User: The target is dihydrofolate reductase from Basidiomycota.

Target sequence: MPDMKIPVPLTLIVAATSSHAIGRSSSLPWRLPKEMAYFARVTKGETRTSEDLNSATSEKDKNVVIMGRKSWEGIPDRFRPLQGRVNVVVSRQEDYNVATLADTHLANSLESCITHLQSLPTPINRVFLIGGAQLYTLGLTNPSKLYLTNRILLTRIKTDFENCDAFFPDFVKDQPGEWRRASHEELCEWVGFEVPRGDQKEKDRTGGEMVEYEFQMWIRKD

Starting minibinder: MAKLTERDEDTKVFELDGGSTIRLIFKDDGSVSVDLYDEDGELITNKPTIEQLKEGRDALVNVNDPNAMPIAMEVEMLIKELEQ

Modelled complex:
């Protein structure tokens, strides 16, 4: 039997424009309820209806969402922690208070987050990085013995947005030959449900314009 | 216990424990209208009070459905617009 430790796979999940924009003035440039529902379903790991998940949640390992402090603070109080998932806030503020929240933890680095998660009595399942820009960059550029980013779930926003000030790394250009785009069938198999194929159109609730996007998965080559 | 169902792309229906319903209609201008119906299916109002909206939002926060959170956030934005 192999005796070596295998790094924890990390999946980045992100919605980014063709110009790689992910934020504007500490918020998303858009509000897309259907895309947000996709994020919630994927990160919860639901392959069944929510009613089935409620009856079986104690029987399954939970997924983890890791986010920076500003991303955490961008979630209104009543919607955090993100239900049905272990939440980890990454911050160097050692006294940042999340201890009173169910299944919510503070970590000062990605490595310490992984170590802490492995010490929990409940086994964890998939681990997602959900932002922001600094954390995405760390996950993509700083491999460690404890984790390896091997998957990006990318919602490619094909509509341009002005005045964006936060960006996702251009991983195809920056890491040439390291990533392949998975087929739609591979995406559906991995997330465990039928993802809408091809270009989607959704009304942006911030400005009323139609936004085009596509659900993609990128896998790191061996 | 509140239950969310989807009528179509732009309309979400939220059934409350007592059998009354909240219908959310997502409009082209980015706004959300909310209609309240009683347990007999009769329209109570198509302009619910801020308190009624807050009750619906809070009920949605506890629903374990991937669509519940985005809908609750849209109601939250409507509440903020009405309070300013």
């Amino acid at each position: 039997m192999p005796d070596m430790k295998i790094p924890v796979p990390l999946t980045l999940i992100v919605a980014a424009t063709s110009s790689h924009a992910i934020g504007r003035s500490s918020s998303l440039p858009w509000r897309l309820p259907k895309e947000m529902a996709y994020f919630a379903r994927v990160t919860k790991g639901e392959t069944r209806t929510s009613e089935d998940l409620n009856s079986a949640t104690s029987e399954k390992d939970k997924n983890v969402v890791i986010m920076g402090r500003k991303s955490w603070e961008g979630i209104p109080d009543r919607f955090r922690p993100l239900q049905g998932r272990v939440n980890v806030v990454v911050s160097r503020q050692e006294d940042y208070n999340v201890a009173t929240l169910a299944d919510t933890h503070l970590a000062n680095s990605l490595e310490s987050c992984i170590t802490h998660l492995q010490s929990l009595p409940t086994p964890i399942n998939r681990v997602f990085l959900i932002g922001g820009a600094q954390l995405y960059t760390l996950g993509l550029t700083n491999p460690s013995k404890l984790y390896l980013t091997n998957r990006i779930l990318l919602t490619r926003i094909k509509t341009d947005f002005e005045n964006c000030d936060a960006f996702f790394p251009d991983f195809v250009k920056d890491q040439p030959g390291e990533w392949r785009r998975a087929s739609h069938e591979e995406l559906c198999e991995w997330v465990g449900f039928e993802v809408p194929r091809g270009d989607q159109k959704e009304k942006d609730r911030t400005g009323g314009e139609m936004v085009e996007y596509e659900f993609q998965m990128w896998i790191r080559k061996d | 216990m509140a239950k969310l169902t989807e009528r179509d792309e732009d309309t979400k229906v939220f059934e409350l424990d007592g059998g009354s319903t909240i219908r959310l209609i997502f409009k082209d201008d980015g706004s959300v209208s909310v209609d309240l119906y009683d347990e007999d299916g009769e329209l109570i109002t198509n302009k619910p009070t801020i308190e009624q909206l807050k009750e619906g939002r809070d009920a949605l926060v506890n629903v374990n459905d991937p669509n519940a959170m985005p809908i609750a956030m849209e109601v939250e934005m409507l509440i903020k617009e009405l309070e300013q």

Expert: All structures and binding effects discussed here are computed predictions, not measurements.

User: What does D10N/P66A do to the starting binder?

Expert: It ranks about the same, so the start remains the reference. Binder Ala66 keeps proline's contact with target Arg41, adds Ala40 and forms a backbone hydrogen bond to Glu46. Lost backbone bonds to target Lys203 and Arg205 may offset this.

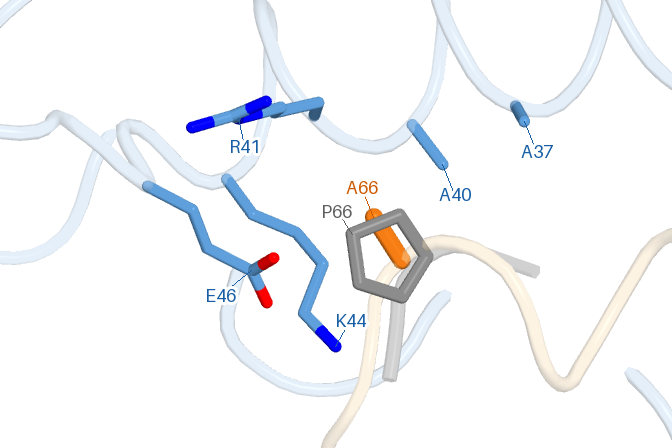
P66A near target Ala40, Arg41 and Glu46, with the old side chain gray, the new one orange and target residues blue. In every panel, a dashed line is a polar contact in that particular model; a bond that most other predictions lack is treated as absent in the text.

User: And D65M/A72G?

Expert: The modelled interaction gets weaker. Binder loop residue 65 trades target Ser50 for Leu53, while Gly72 only grazes target Phe79, which alanine packed against. Removing that methyl group may loosen both the contact and the binder's second helix.

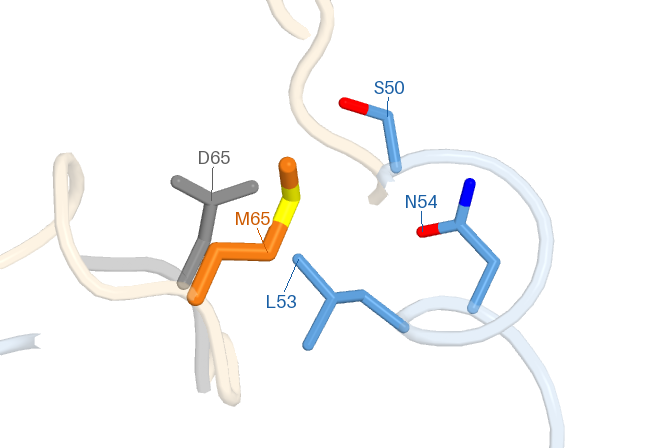
D65M near target Ser50, Leu53 and Asn54.

User: How does R57F/E74H fare?

Expert: It ranks far worse, with no reliable binding mode. Binder Arg57 lay against target Arg78, and binder Glu74 formed a salt bridge with target Arg31. Mostly neutral histidine is a poor replacement for that acid, though either substitution could be responsible.

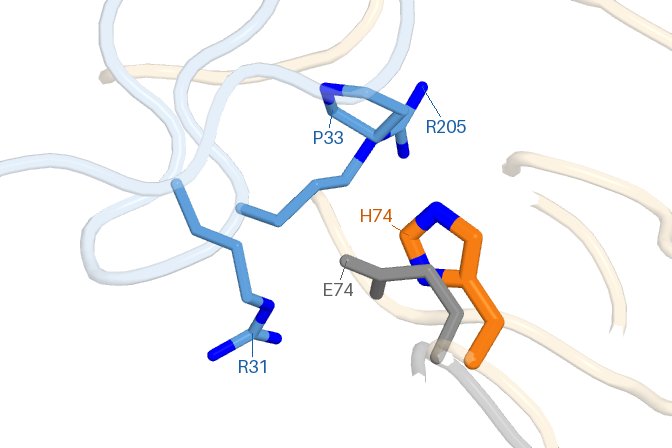
E74H overlaid on the reference pose, with target Arg31, Pro33 and Arg205.

User: What about R7K/V61L?

Expert: This is a better predicted binder and becomes the reference. Neither residue at binder position 7 touches the target steadily. Leu61, in the first helix, meets target Arg78 and Phe79 as valine did, and binder Arg57 now reaches Phe79. Other contacts disappear, so the cause is unclear.

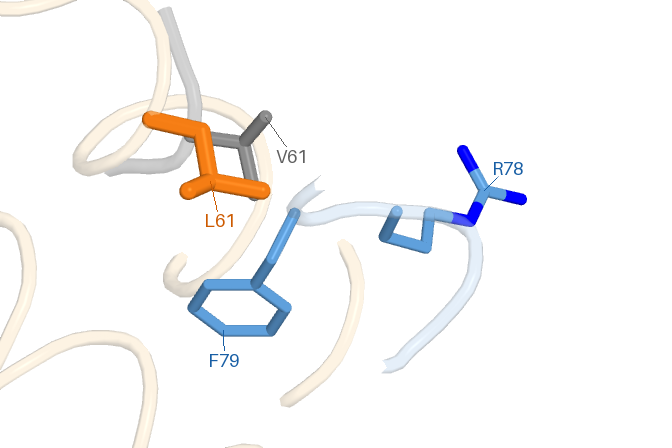
V61L beside target Arg78 and Phe79.

User: What happens with K27F/D58P?

Expert: A large predicted loss, leaving the binder's placement uncertain. Binder Lys27 hardly touched the target, but Asp58 paired with target Arg78. Proline removes that charge and may distort the first helix.

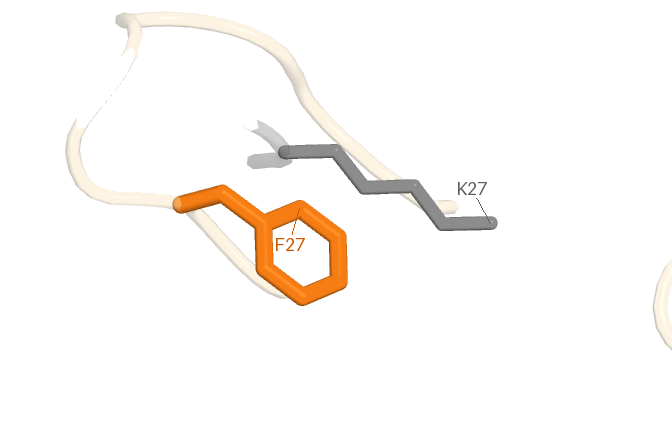
K27F overlaid on the reference pose, with no target residue close enough to draw.

User: And E9R/M73Q?

Expert: It is a much poorer predicted binder, without a dependable pose. Arg9 reverses the charge of a binder residue that paired with target Lys34. Gln73 puts a polar amide where binder Met73 nestled against target Met36, Pro76 and Phe79, plausibly a poor match.

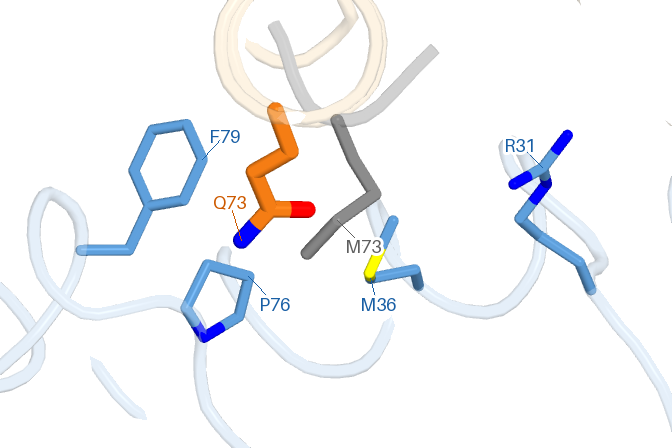
M73Q with target Arg31, Met36, Pro76 and Phe79.

User: What comes of L61P/L78M?

Expert: It ranks far worse, and no convincing complex emerges. Binder Leu78 had no steady target contact, whereas Leu61 rested on target Arg78 and Phe79. Proline lacks the backbone amide hydrogen a helix needs, making it the likelier cause.

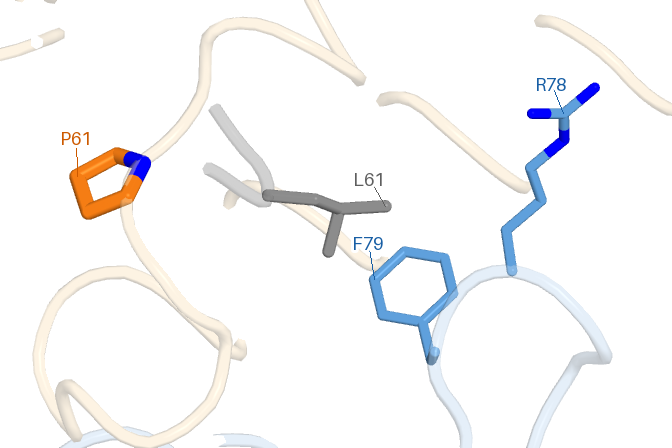
L61P overlaid on the reference pose, with target Arg78 and Phe79.

User: How about E9D/M69R?

Expert: This is expected to reduce affinity sharply, and the pose is unreliable. Asp9 shortens the binder acid that reached target Lys34. Arg69 brings charge to a second-helix position that packed on target Phe79, probably an unwelcome setting for it.

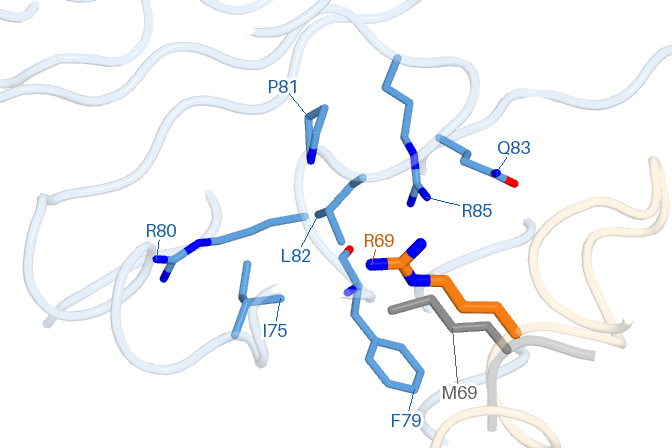
M69R overlaid on the reference pose, near target Phe79, Leu82 and Arg85.

User: And F26D/P66E?

Expert: The predicted binding is essentially unchanged, and the reference stays. Binder Asp26 turns packing against target Arg205 into a salt bridge, and Glu66 adds one with target Arg41. However, Glu66 also approaches target Glu46, binder Lys12 nears Arg205, and binder Glu9 loses its bridge, which may cancel the benefit.

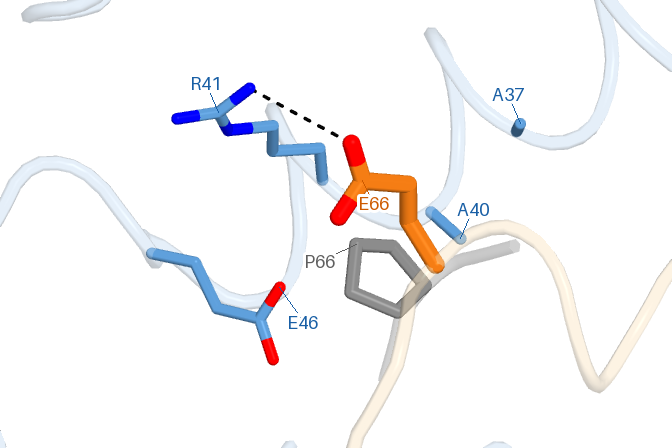
P66E with target Ala37, Arg41 and Glu46.

User: What does M73V/E74D do?

Expert: It ranks worse. Binder Val73 retains target Met36 and Phe79 but no longer reaches Pro76. Asp74 forms salt bridges with target Arg31 and Arg205 yet loses glutamate's packing against them. The shorter side chains may fill this surface less well.

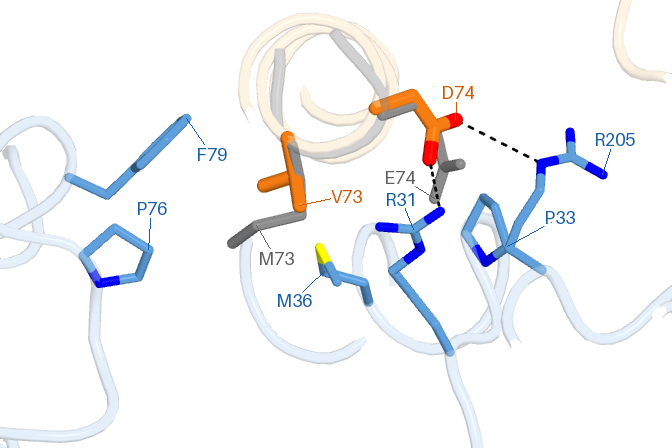
M73V/E74D with target Arg31, Met36, Pro76, Phe79 and Arg205.

User: What about F26Y/M69Q?

Expert: A large predicted loss, with no trustworthy pose. Tyr26 adds a hydroxyl to the binder ring that lay on target Arg205, and Gln69 makes the contact with target Phe79 polar. Together with M69R, this suggests binder position 69 prefers a nonpolar residue, though neither variant isolates it.

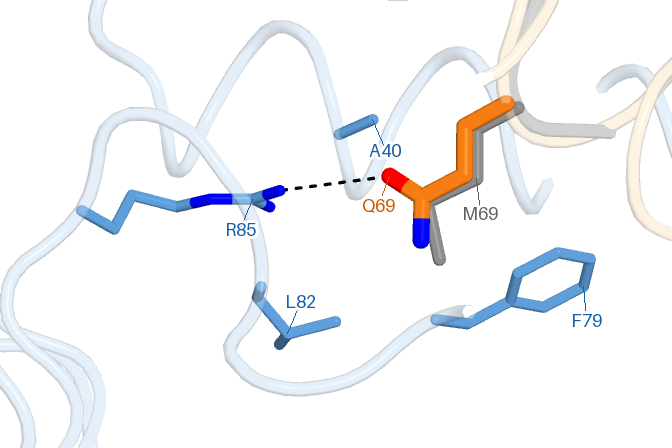
M69Q with target Ala40, Phe79, Leu82 and Arg85.

User: And R57W/E76V?

Expert: The modelled interaction gets much weaker, and the binding mode is unresolved. Binder Arg57 touched target Arg78 and Phe79, and binder Glu76 also touched Phe79. Tryptophan may be too bulky here, while valine sheds an acid near a basic residue and suits helices poorly.

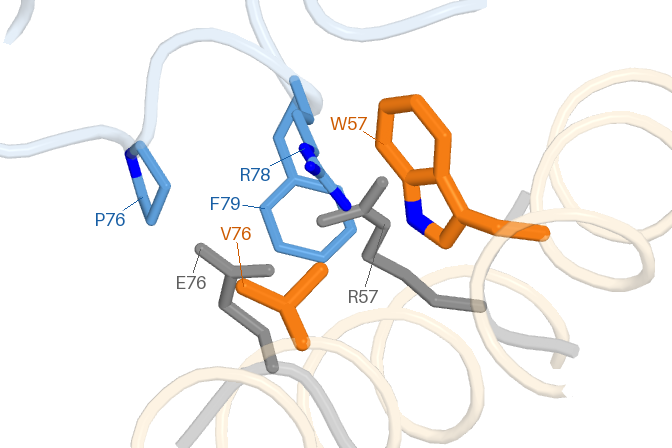
R57W/E76V beside target Pro76, Arg78 and Phe79.

User: How does F26L/D65H fare?

Expert: It is a predicted gain and the new reference. The pose shifts, and binder residue 26, on a strand, leaves target Arg205 for Pro33 and Lys34. His65 brushes target Lys44, where aspartate had no steady contact. Binder Met69 regains target Leu82, and binder Asp29 makes a backbone hydrogen bond with target Lys203, so the whole repositioning may be what helps.

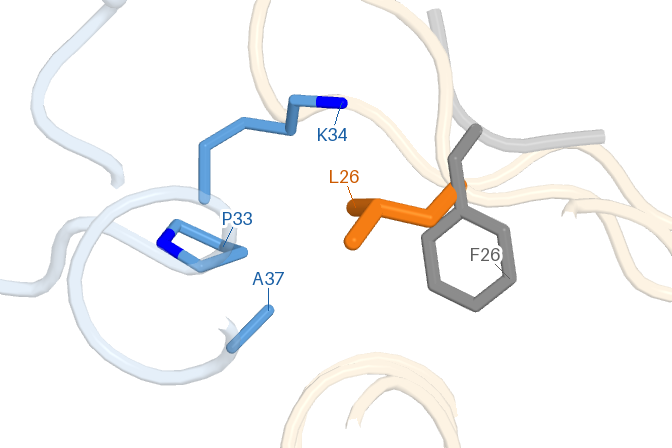
F26L with target Pro33, Lys34 and Ala37, the earlier binder overlaid on the new pose.

User: What happens with A72F/E76R?

Expert: It is a far poorer predicted binder. Phe72 touches target Arg78 as well as Phe79, but binder Arg76 gives up glutamate's salt bridge with Arg78, and binder Met73 loses Phe79. Crowding and charge reversal could both contribute.

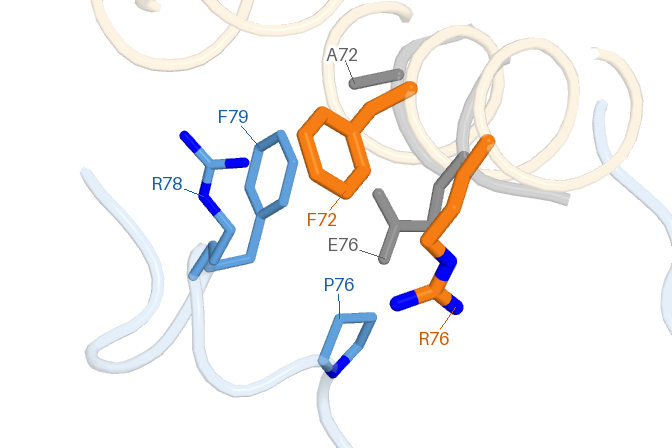
A72F/E76R beside target Pro76, Arg78 and Phe79.

User: And H65Y/M73H?

Expert: This is expected to reduce affinity greatly. Binder Tyr65 gains a backbone hydrogen bond to target Lys44, but His73 keeps only target Phe79, losing Met36 and Pro76. Binder Pro70 also leaves target Pro33. A polar ring probably fits this patch less well than flexible methionine.

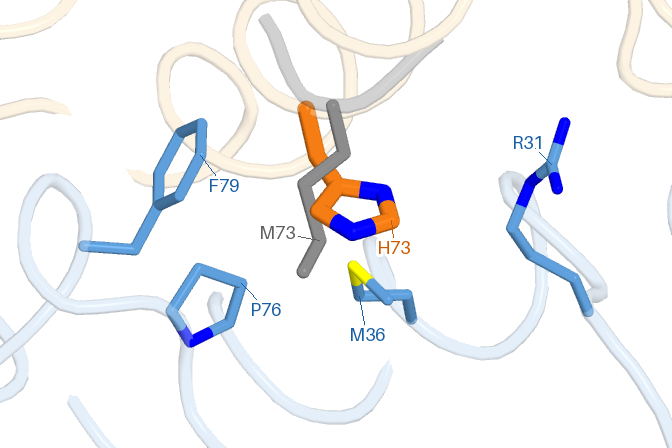
M73H with target Arg31, Met36, Pro76 and Phe79.

User: What about K12L/L61A?

Expert: It ranks better and becomes the reference. Binder residue 12 has no steady target contact before or after. Ala61 keeps target Arg78 but loses Phe79 and a backbone hydrogen bond to Gln83. The contacts do not explain this improvement.

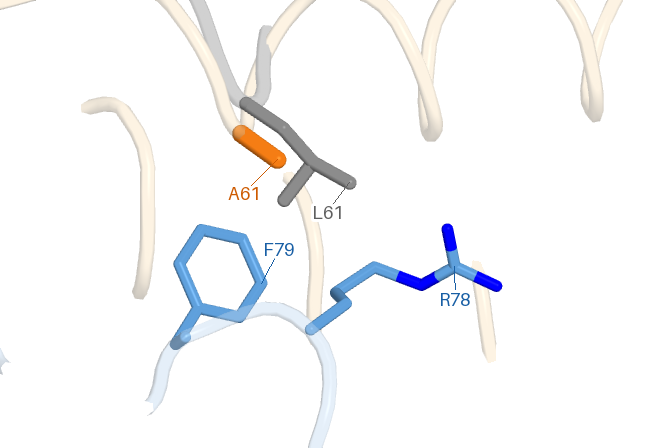
L61A beside target Arg78 and Phe79.

User: And N64D/P70W?

Expert: A large predicted loss, with no well-defined complex. Binder Asn64 hydrogen-bonded to target Lys44, which aspartate could in principle also do. Binder Pro70 sat against target Pro33, Met36 and Ala37, where tryptophan probably lacks room.

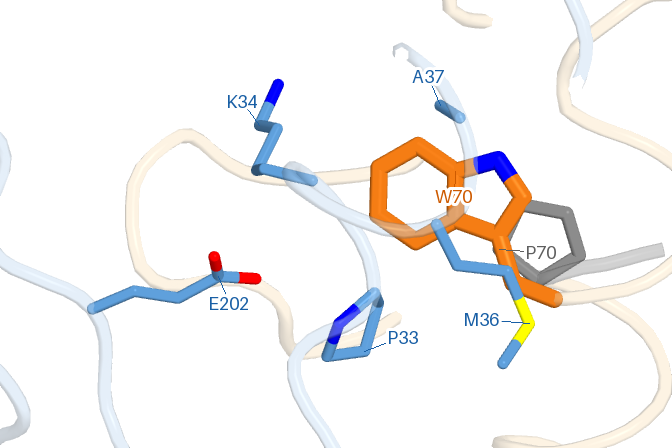
P70W overlaid near target Pro33, Met36 and Ala37.

User: Which design is best overall, and what does this target want?

Expert: The best carries R7K/K12L/F26L/V61A/D65H. It ranks far better than the start and has a confidently predicted interface.

Final sequence: MAKLTEKDEDTLVFELDGGSTIRLILKDDGSVSVDLYDEDGELITNKPTIEQLKEGRDALANVNHPNAMPIAMEVEMLIKELEQ

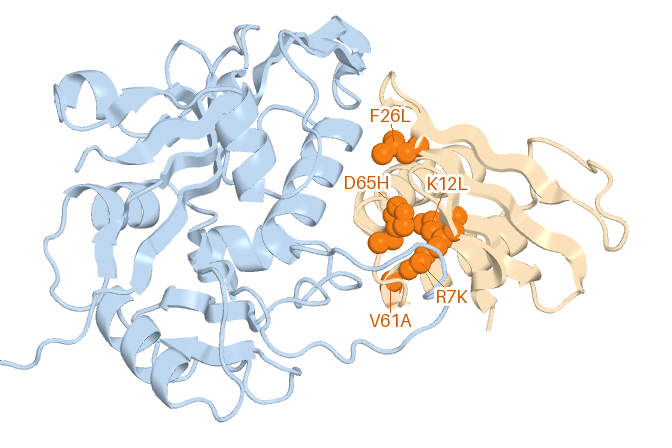
The final complex, with the target pale blue, the binder pale orange and side chains that differ from the start as orange spheres.

Substitutions came in pairs, so individual preferences are inferences. The predictions favor a nonpolar face on the binder's second helix: Met69 against target Met36, Phe79 and Leu82; compact Pro70 against Pro33, Met36 and Ala37; small Ala72 against Phe79; and Met73 against Met36 and Pro76.

Around this face, they favor binder Glu74 pairing with target Arg31 and Arg205, Asp58 with Arg78, and Asp28 with Lys34. Binder Leu26 packs on target Pro33 and Lys34, Asn64 hydrogen-bonds to Lys44, and alanine suffices at binder position 61. Position 66 tolerates alanine or glutamate, though extra salt bridges do not guarantee a predicted gain.

The changes to avoid in the binder appear to be polar or charged residues at 69 and 73, aromatic bulk at 57, 70 and 72, loss of the acids at 74 and 76, and proline at 58 or 61 in the first helix.